# Stepwise changes to a nanobody against a ROK family protein

The target was a ROK family protein from Actinomadura, possibly a single domain of it.

Target sequence: MADVTSEVRIVGAEGPDGLVLRTVGLAARGLPELRAEGLPPYLGDGWARVLGALARRLAATGEPPAELAPGVGIGFAEAADGALLPVPPLGRDTAEWRREVLLRLFPEARS

Starting nanobody, numbered sequentially along the chain: QVQLVESGGGMVQPGGSLRLSCAASGFTISDHIMSWVRRAPGKGPEWVSSISFEINLELYADSVKGRFTISRDNAKNTLYLQMNSLKPEDTALYYCAKGPPGRLFEFEDWGQGTQVTVSS

Co-folded model of the target and the binder:
Amino acid sequence: MADVTSEVRIVGAEGPDGLVLRTVGLAARGLPELRAEGLPPYLGDGWARVLGALARRLAATGEPPAELAPGVGIGFAEAADGALLPVPPLGRDTAEWRREVLLRLFPEARS
Amino acid sequence: QVQLVESGGGMVQPGGSLRLSCAASGFTISDHIMSWVRRAPGKGPEWVSSISFEINLELYADSVKGRFTISRDNAKNTLYLQMNSLKPEDTALYYCAKGPPGRLFEFEDWGQGTQVTVSS
């Protein structure tokens, strides 16, 4: 029986240009996996949280969102293997956008 | 007060498998980023793998991805490293490390290590 509906994991590794993070578990539900590449290591924890949130939204609606939060836009590029890679809206620098996403979604409180 | 005790090391032939354990006390492993770090003879420390329960994240060094799997048992407060397809270059003293929440690649505490030796 499938336990796949109960868990989407984020698996990552170092790459030559930064961390690569990918989801595992969406393909079993007939949905594309998500992947972020070239992440500076200090963004790894935060962007794993972003991918987890995107995975939950994709699983719930069947479609990738156009905004992560009010005024925080997001696009997607499709890789050759069918994975969707979050990209900034037109005209935004990728590094700046990645930091802005974290500041807007995960304010400095708590754990 | 914080203690980390690694075990499960040993000698194994290339291609073999080992499972390392790290029993933690004085803190709850699910509240922290937990890591495995290794030190080969004559080398500095090399990060191997990290896990965060809060965000369901597993990270691996490129040299071990696909061969090693990090996991934990929160009820036993124990971290694991399953090592498959072992190579001579995996020979090292393997340490379990505790890091602050939300800060990858920072280590606050670690144990004494367990020796893994891969040789014919």

Nothing was measured in a lab: structures were predicted, and each effect was judged from the modelled interface.

## Step 1: L104R

L104R, in the binder's CDR3, gave a large predicted loss. Leu104 had rested against Gly44 and Asp45 on a target helix, and with arginine the binder could not be placed reliably. Arginine might have paired with the aspartate, but the spot apparently suited a compact, nonpolar side chain better. The starting design remained the template.

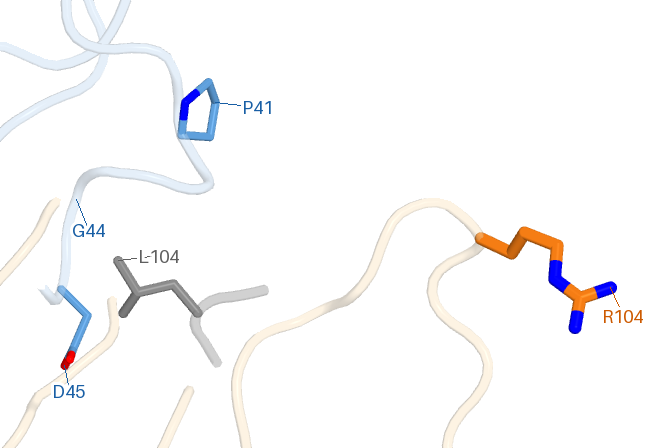
L104R laid onto the earlier pose, with the old side chain gray, the new one orange, and target Pro41, Gly44 and Asp45 blue. The close-ups each come from a single predicted structure, whose polar contacts are dashed; the text counts only contacts that most of the models share.

## Step 2: H32A and L57F

Pairing H32A in CDR1 with L57F in CDR2 produced a predicted gain. Neither residue at position 32 made steady contact with the target. Leu57 had touched target Ile10 and Ala48; Phe57 kept both and reached Leu21 and Gly44, while binder Leu59 picked up target Ala13 and Leu19. The larger ring probably filled the space between the target's strands and helix more fully, although neither change was made alone. Both entered the template.

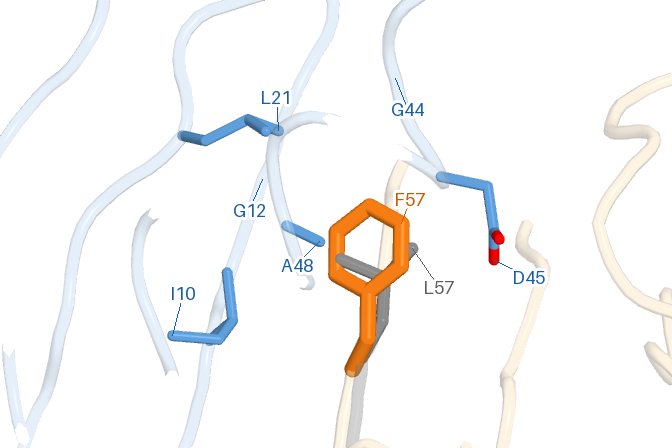
L57F among target Ile10, Leu21, Gly44 and Ala48.

## Step 3: I55W and G102N

A large predicted loss followed I55W in CDR2 and G102N in CDR3. Ile55 had lain against Ala48 and Arg49 of the target helix, and Gly102 had grazed target Asp45. The variant had no dependable binding arrangement. Added bulk may have crowded the helix, but the two effects could not be separated.

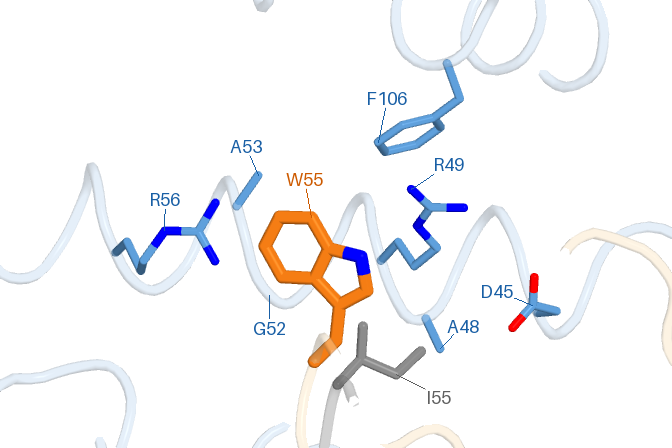
I55W with target Asp45, Ala48, Arg49, Gly52 and Ala53.

## Step 4: L104R

On the template carrying Phe57, L104R again brought a large predicted loss. Leu104 had still covered target Gly44 and Asp45, and replacing it left the binder's placement uncertain. The nearby ring evidently did not make a charged residue tolerable here.

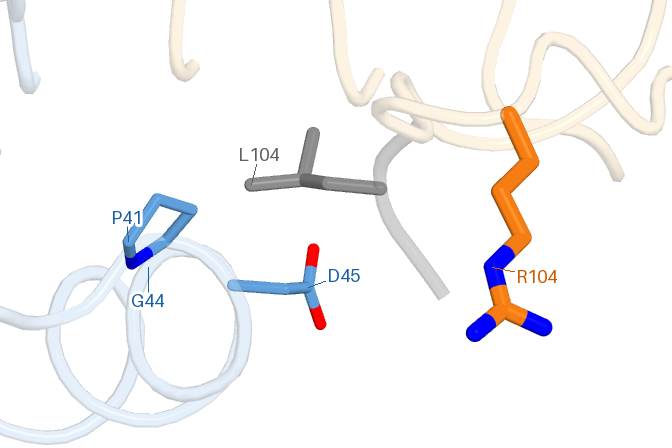
L104R overlaid on the template's pose, beside target Pro41, Gly44 and Asp45.

## Step 5: D31N and L104R

Combining D31N in CDR1 with L104R led to a large predicted loss. Binder Asp31 had no lasting target contact, and no convincing complex emerged. Replacing Leu104 had been enough to do this alone, so the step revealed little about position 31.

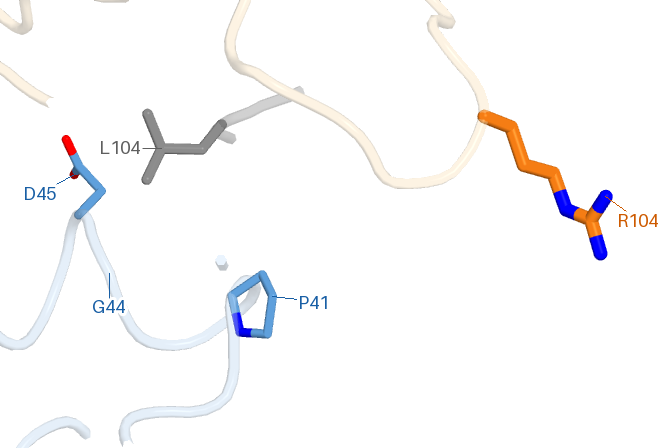
L104R from the double variant, laid onto the earlier pose near target Pro41, Gly44 and Asp45.

## Step 6: I55L

The CDR2 change I55L caused a large predicted loss. Ile55 had packed against target Ala48 and Arg49, whereas the leucine variant found no settled position. Leucine has the same size and similar hydrophobicity but branches farther from the backbone. Isoleucine's particular shape therefore seemed to matter, which also fitted the result with tryptophan in step 3.

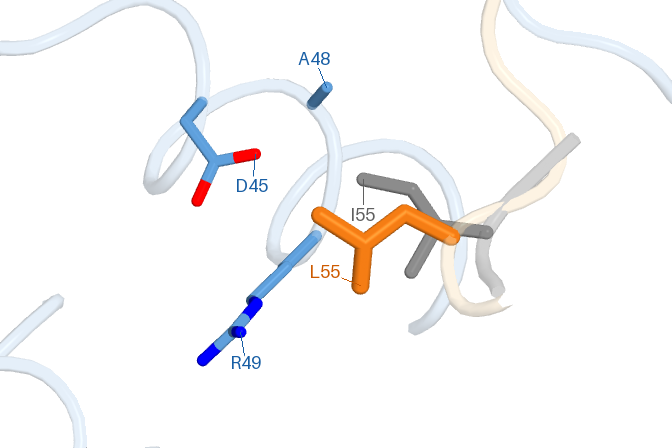
I55L next to target Asp45, Ala48 and Arg49.

## Step 7: L59V

With L59V in CDR2, the result was a predicted loss. Leu59 had spanned Gly12, Ala13 and Leu19 on the target's strands; Val59 kept only Gly12. Valine is also nonpolar, but was probably too short to cover this patch.

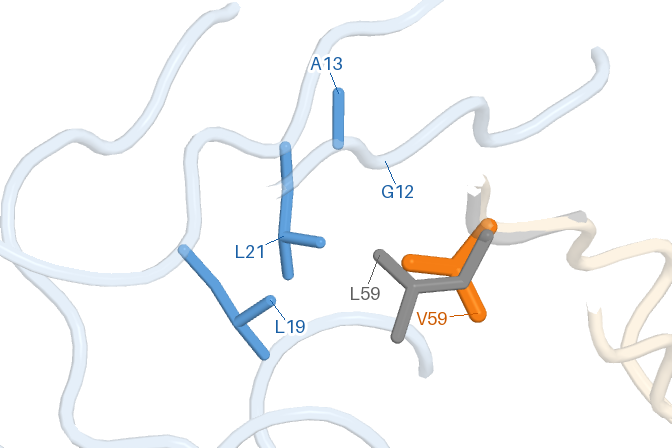
L59V facing target Gly12, Ala13, Leu19 and Leu21.

## Step 8: F57R

F57R in CDR2 came out as a large predicted loss. The ring had nestled among target Ile10, Leu21, Gly44 and Ala48, and without it the complex was poorly defined. Those residues offer no counter-charge, so burying arginine there was likely costly.

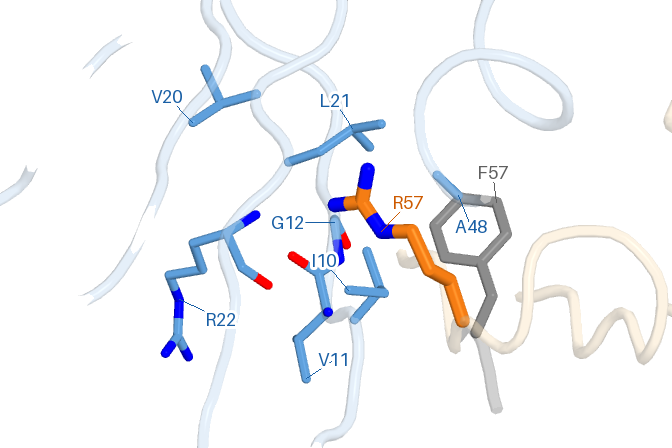
F57R superimposed on the template's pose, with target Ile10, Leu21, Arg22 and Ala48.

## Step 9: G102S

A predicted loss came from G102S in CDR3. Gly102 had only brushed target Asp45, while Ser102 formed a hydrogen bond to target Arg49. The contacts did not explain the loss; perhaps the loop relied on a backbone shape that glycine adopts more easily.

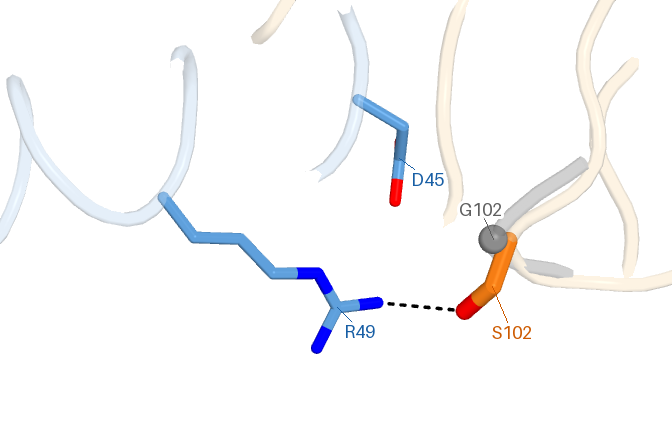
G102S near target Asp45 and Arg49.

## Step 10: F57N and L104H

Together, F57N in CDR2 and L104H in CDR3 gave a large predicted loss. Phe57 and Leu104 had both met target Gly44, with the ring extending to Ile10, Leu21 and Ala48. The variant could not be positioned with confidence. Losing nonpolar cover was a plausible cause, though each change's share was unknown.

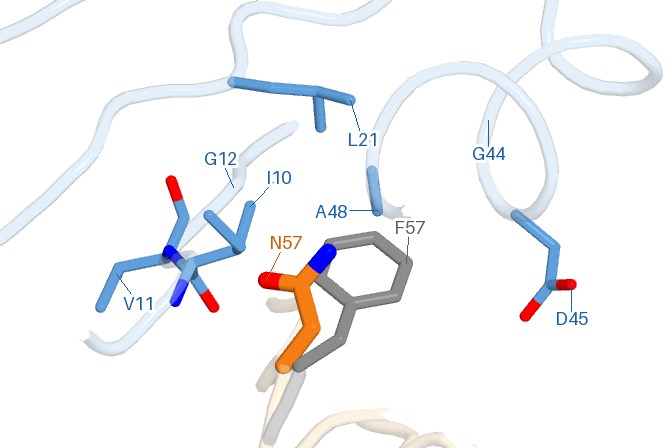
F57N laid onto the earlier pose among target Ile10, Leu21, Gly44 and Ala48.

## Step 11: I33N and L59V

I33N in CDR1 with L59V in CDR2 resulted in a large predicted loss. Ile33 had lightly touched target Asp45, and Leu59 had covered target Gly12, Ala13 and Leu19. No trustworthy arrangement remained. Because L59V alone had cost less on the same template, I33N probably added to the damage, although its faint contact did not show why.

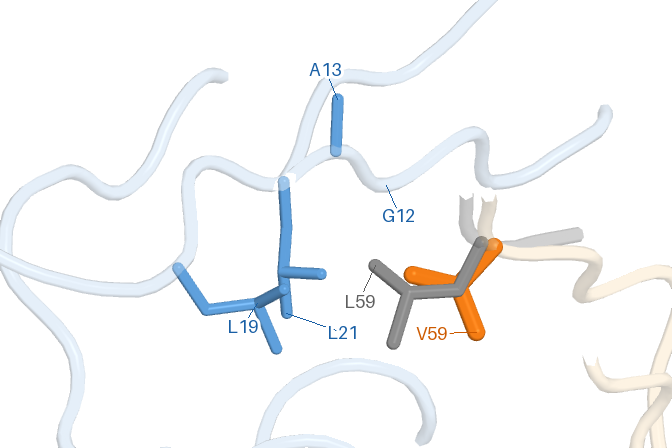
L59V from the double variant, with target Gly12, Ala13, Leu19 and Leu21.

## Step 12: S52N

The CDR2 change S52N yielded a large predicted gain. Ser52 had scarcely reached target Asp45, whereas Asn52 made a hydrogen bond to it. The longer side chain likely brought an amide donor within range of the carboxylate without adding a charge. Asn52 joined Ala32 and Phe57 in the template.

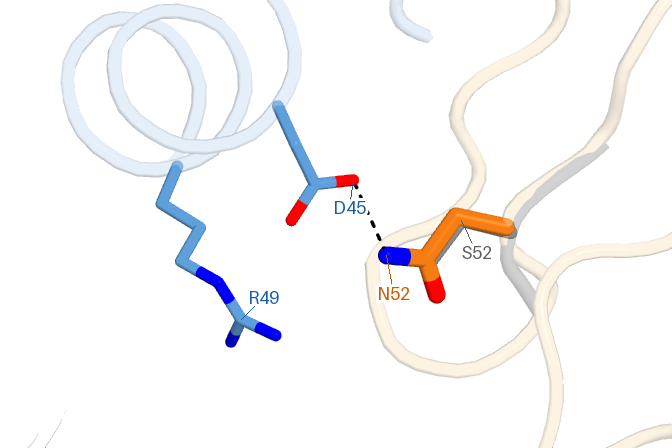
S52N beside target Asp45 and Arg49.

## Step 13: F57Q and L104Q

For F57Q in CDR2 plus L104Q in CDR3, the predicted loss was large. In this template Phe57 had contacted target Ile10, Leu21, Gly44, Asp45 and Ala48, sharing Gly44 and Asp45 with binder Leu104. The glutamine variant had no clear placement. As in step 10, polar side chains seemed poor substitutes for this hydrophobic pair.

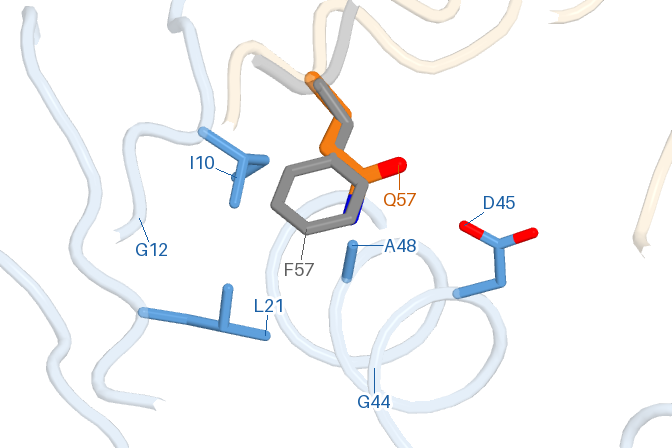
F57Q with target Ile10, Leu21, Gly44, Asp45 and Ala48.

## Step 14: I33K and L59I

Introducing I33K in CDR1 and L59I in CDR2 brought a predicted loss. Lys33 turned a marginal contact with target Asp45 into a salt bridge, while Ile59 kept target Gly12 and Leu19 but missed Ala13. Elsewhere, binder Glu54 lost its salt bridge to target Arg49, and binder Ile55 and Leu104 lost target Ala48 and Gly44, respectively. The new charge pair apparently did not make up for the disturbed fit, which either change could have caused.

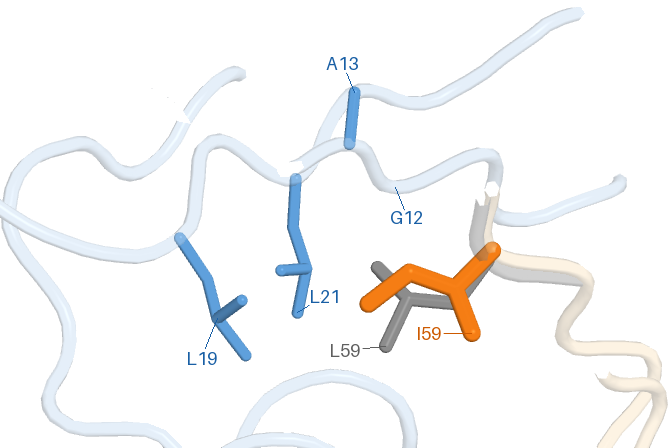
L59I alongside target Gly12, Ala13, Leu19 and Leu21.

## Step 15: F57L and L104H

The reversion F57L, made with L104H in CDR3, registered a predicted loss. Leu57 reached only target Ile10 and Ala48, and His104 held no steady contact where leucine had met the helix. Binder Glu58 gained packing against target Arg9, but binder Trp47, Asn52 and Glu54 lost their respective links to target Glu14, Asp45 and Arg49. This suggested that the hydrophobic pair also helped hold neighbouring polar contacts in place.

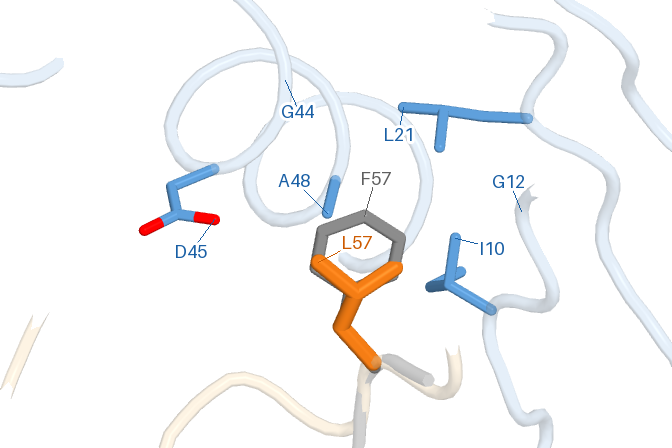
F57L amid target Ile10, Leu21, Gly44, Asp45 and Ala48.

## Step 16: F57K

F57K in CDR2 produced a large predicted loss. Phe57 had bridged the target's strands and helix, and the lysine variant could not be reliably seated. As with arginine, a flexible, charged side chain probably suited the surface around target Ile10 and Leu21 poorly.

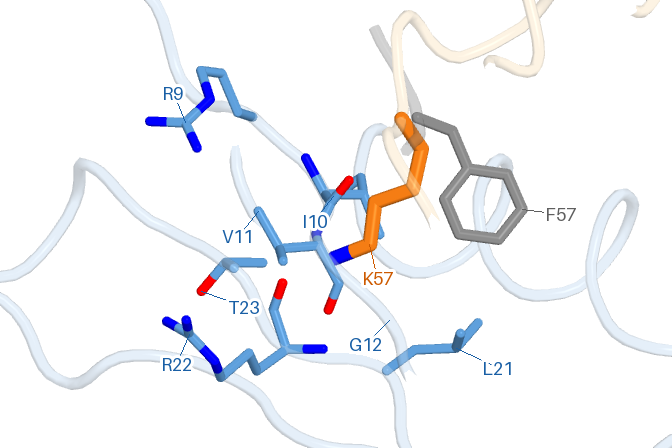
F57K overlaid on the template's pose, near target Arg9, Ile10, Leu21 and Arg22.

## The design with H32A, S52N and L57F

The best design was the template from step 12. It showed a large predicted gain over the start, and its interface was modelled with moderate confidence.

Final sequence: QVQLVESGGGMVQPGGSLRLSCAASGFTISDAIMSWVRRAPGKGPEWVSSINFEINFELYADSVKGRFTISRDNAKNTLYLQMNSLKPEDTALYYCAKGPPGRLFEFEDWGQGTQVTVSS

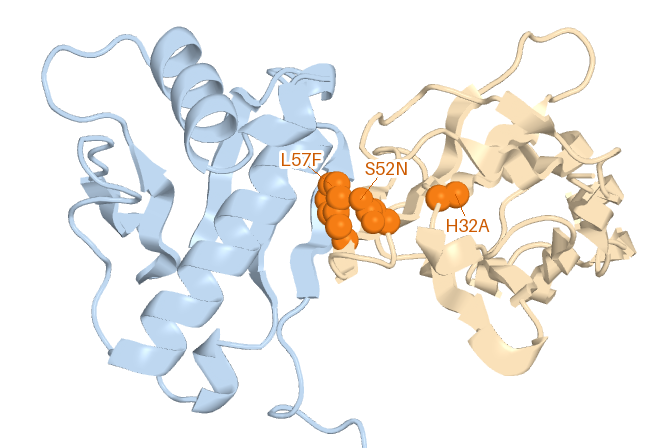
The whole final complex, with the target pale blue, the binder pale orange, and side chains that differ from the start as orange spheres.

## What the predictions favored

In the modelled complex, binder Asn56, Glu58 and Tyr60 formed backbone hydrogen bonds along the target strand at Ile10, Gly12 and Glu14. Binder Glu54 and Glu58 made salt bridges with target Arg49 and Arg9, respectively. These positions were never varied, so their side-chain preferences remained untested.

Around that pairing, the predictions favored a binder with an aromatic ring at 57 between strands and helix, and a neutral hydrogen-bond donor, asparagine, at 52 facing target Asp45. They also favored closely fitted nonpolar residues: isoleucine at 55 and leucine at 59 and 104. Glycine was preferred at 102 and, less certainly, isoleucine at 33; Ala32 had no demonstrated role.

They disfavored positive or polar replacements at 57 and 104, altered branching at 55 and a shorter side chain at 59. An added hydrogen bond or salt bridge was not enough by itself: the one that accompanied a predicted gain left the core packing intact.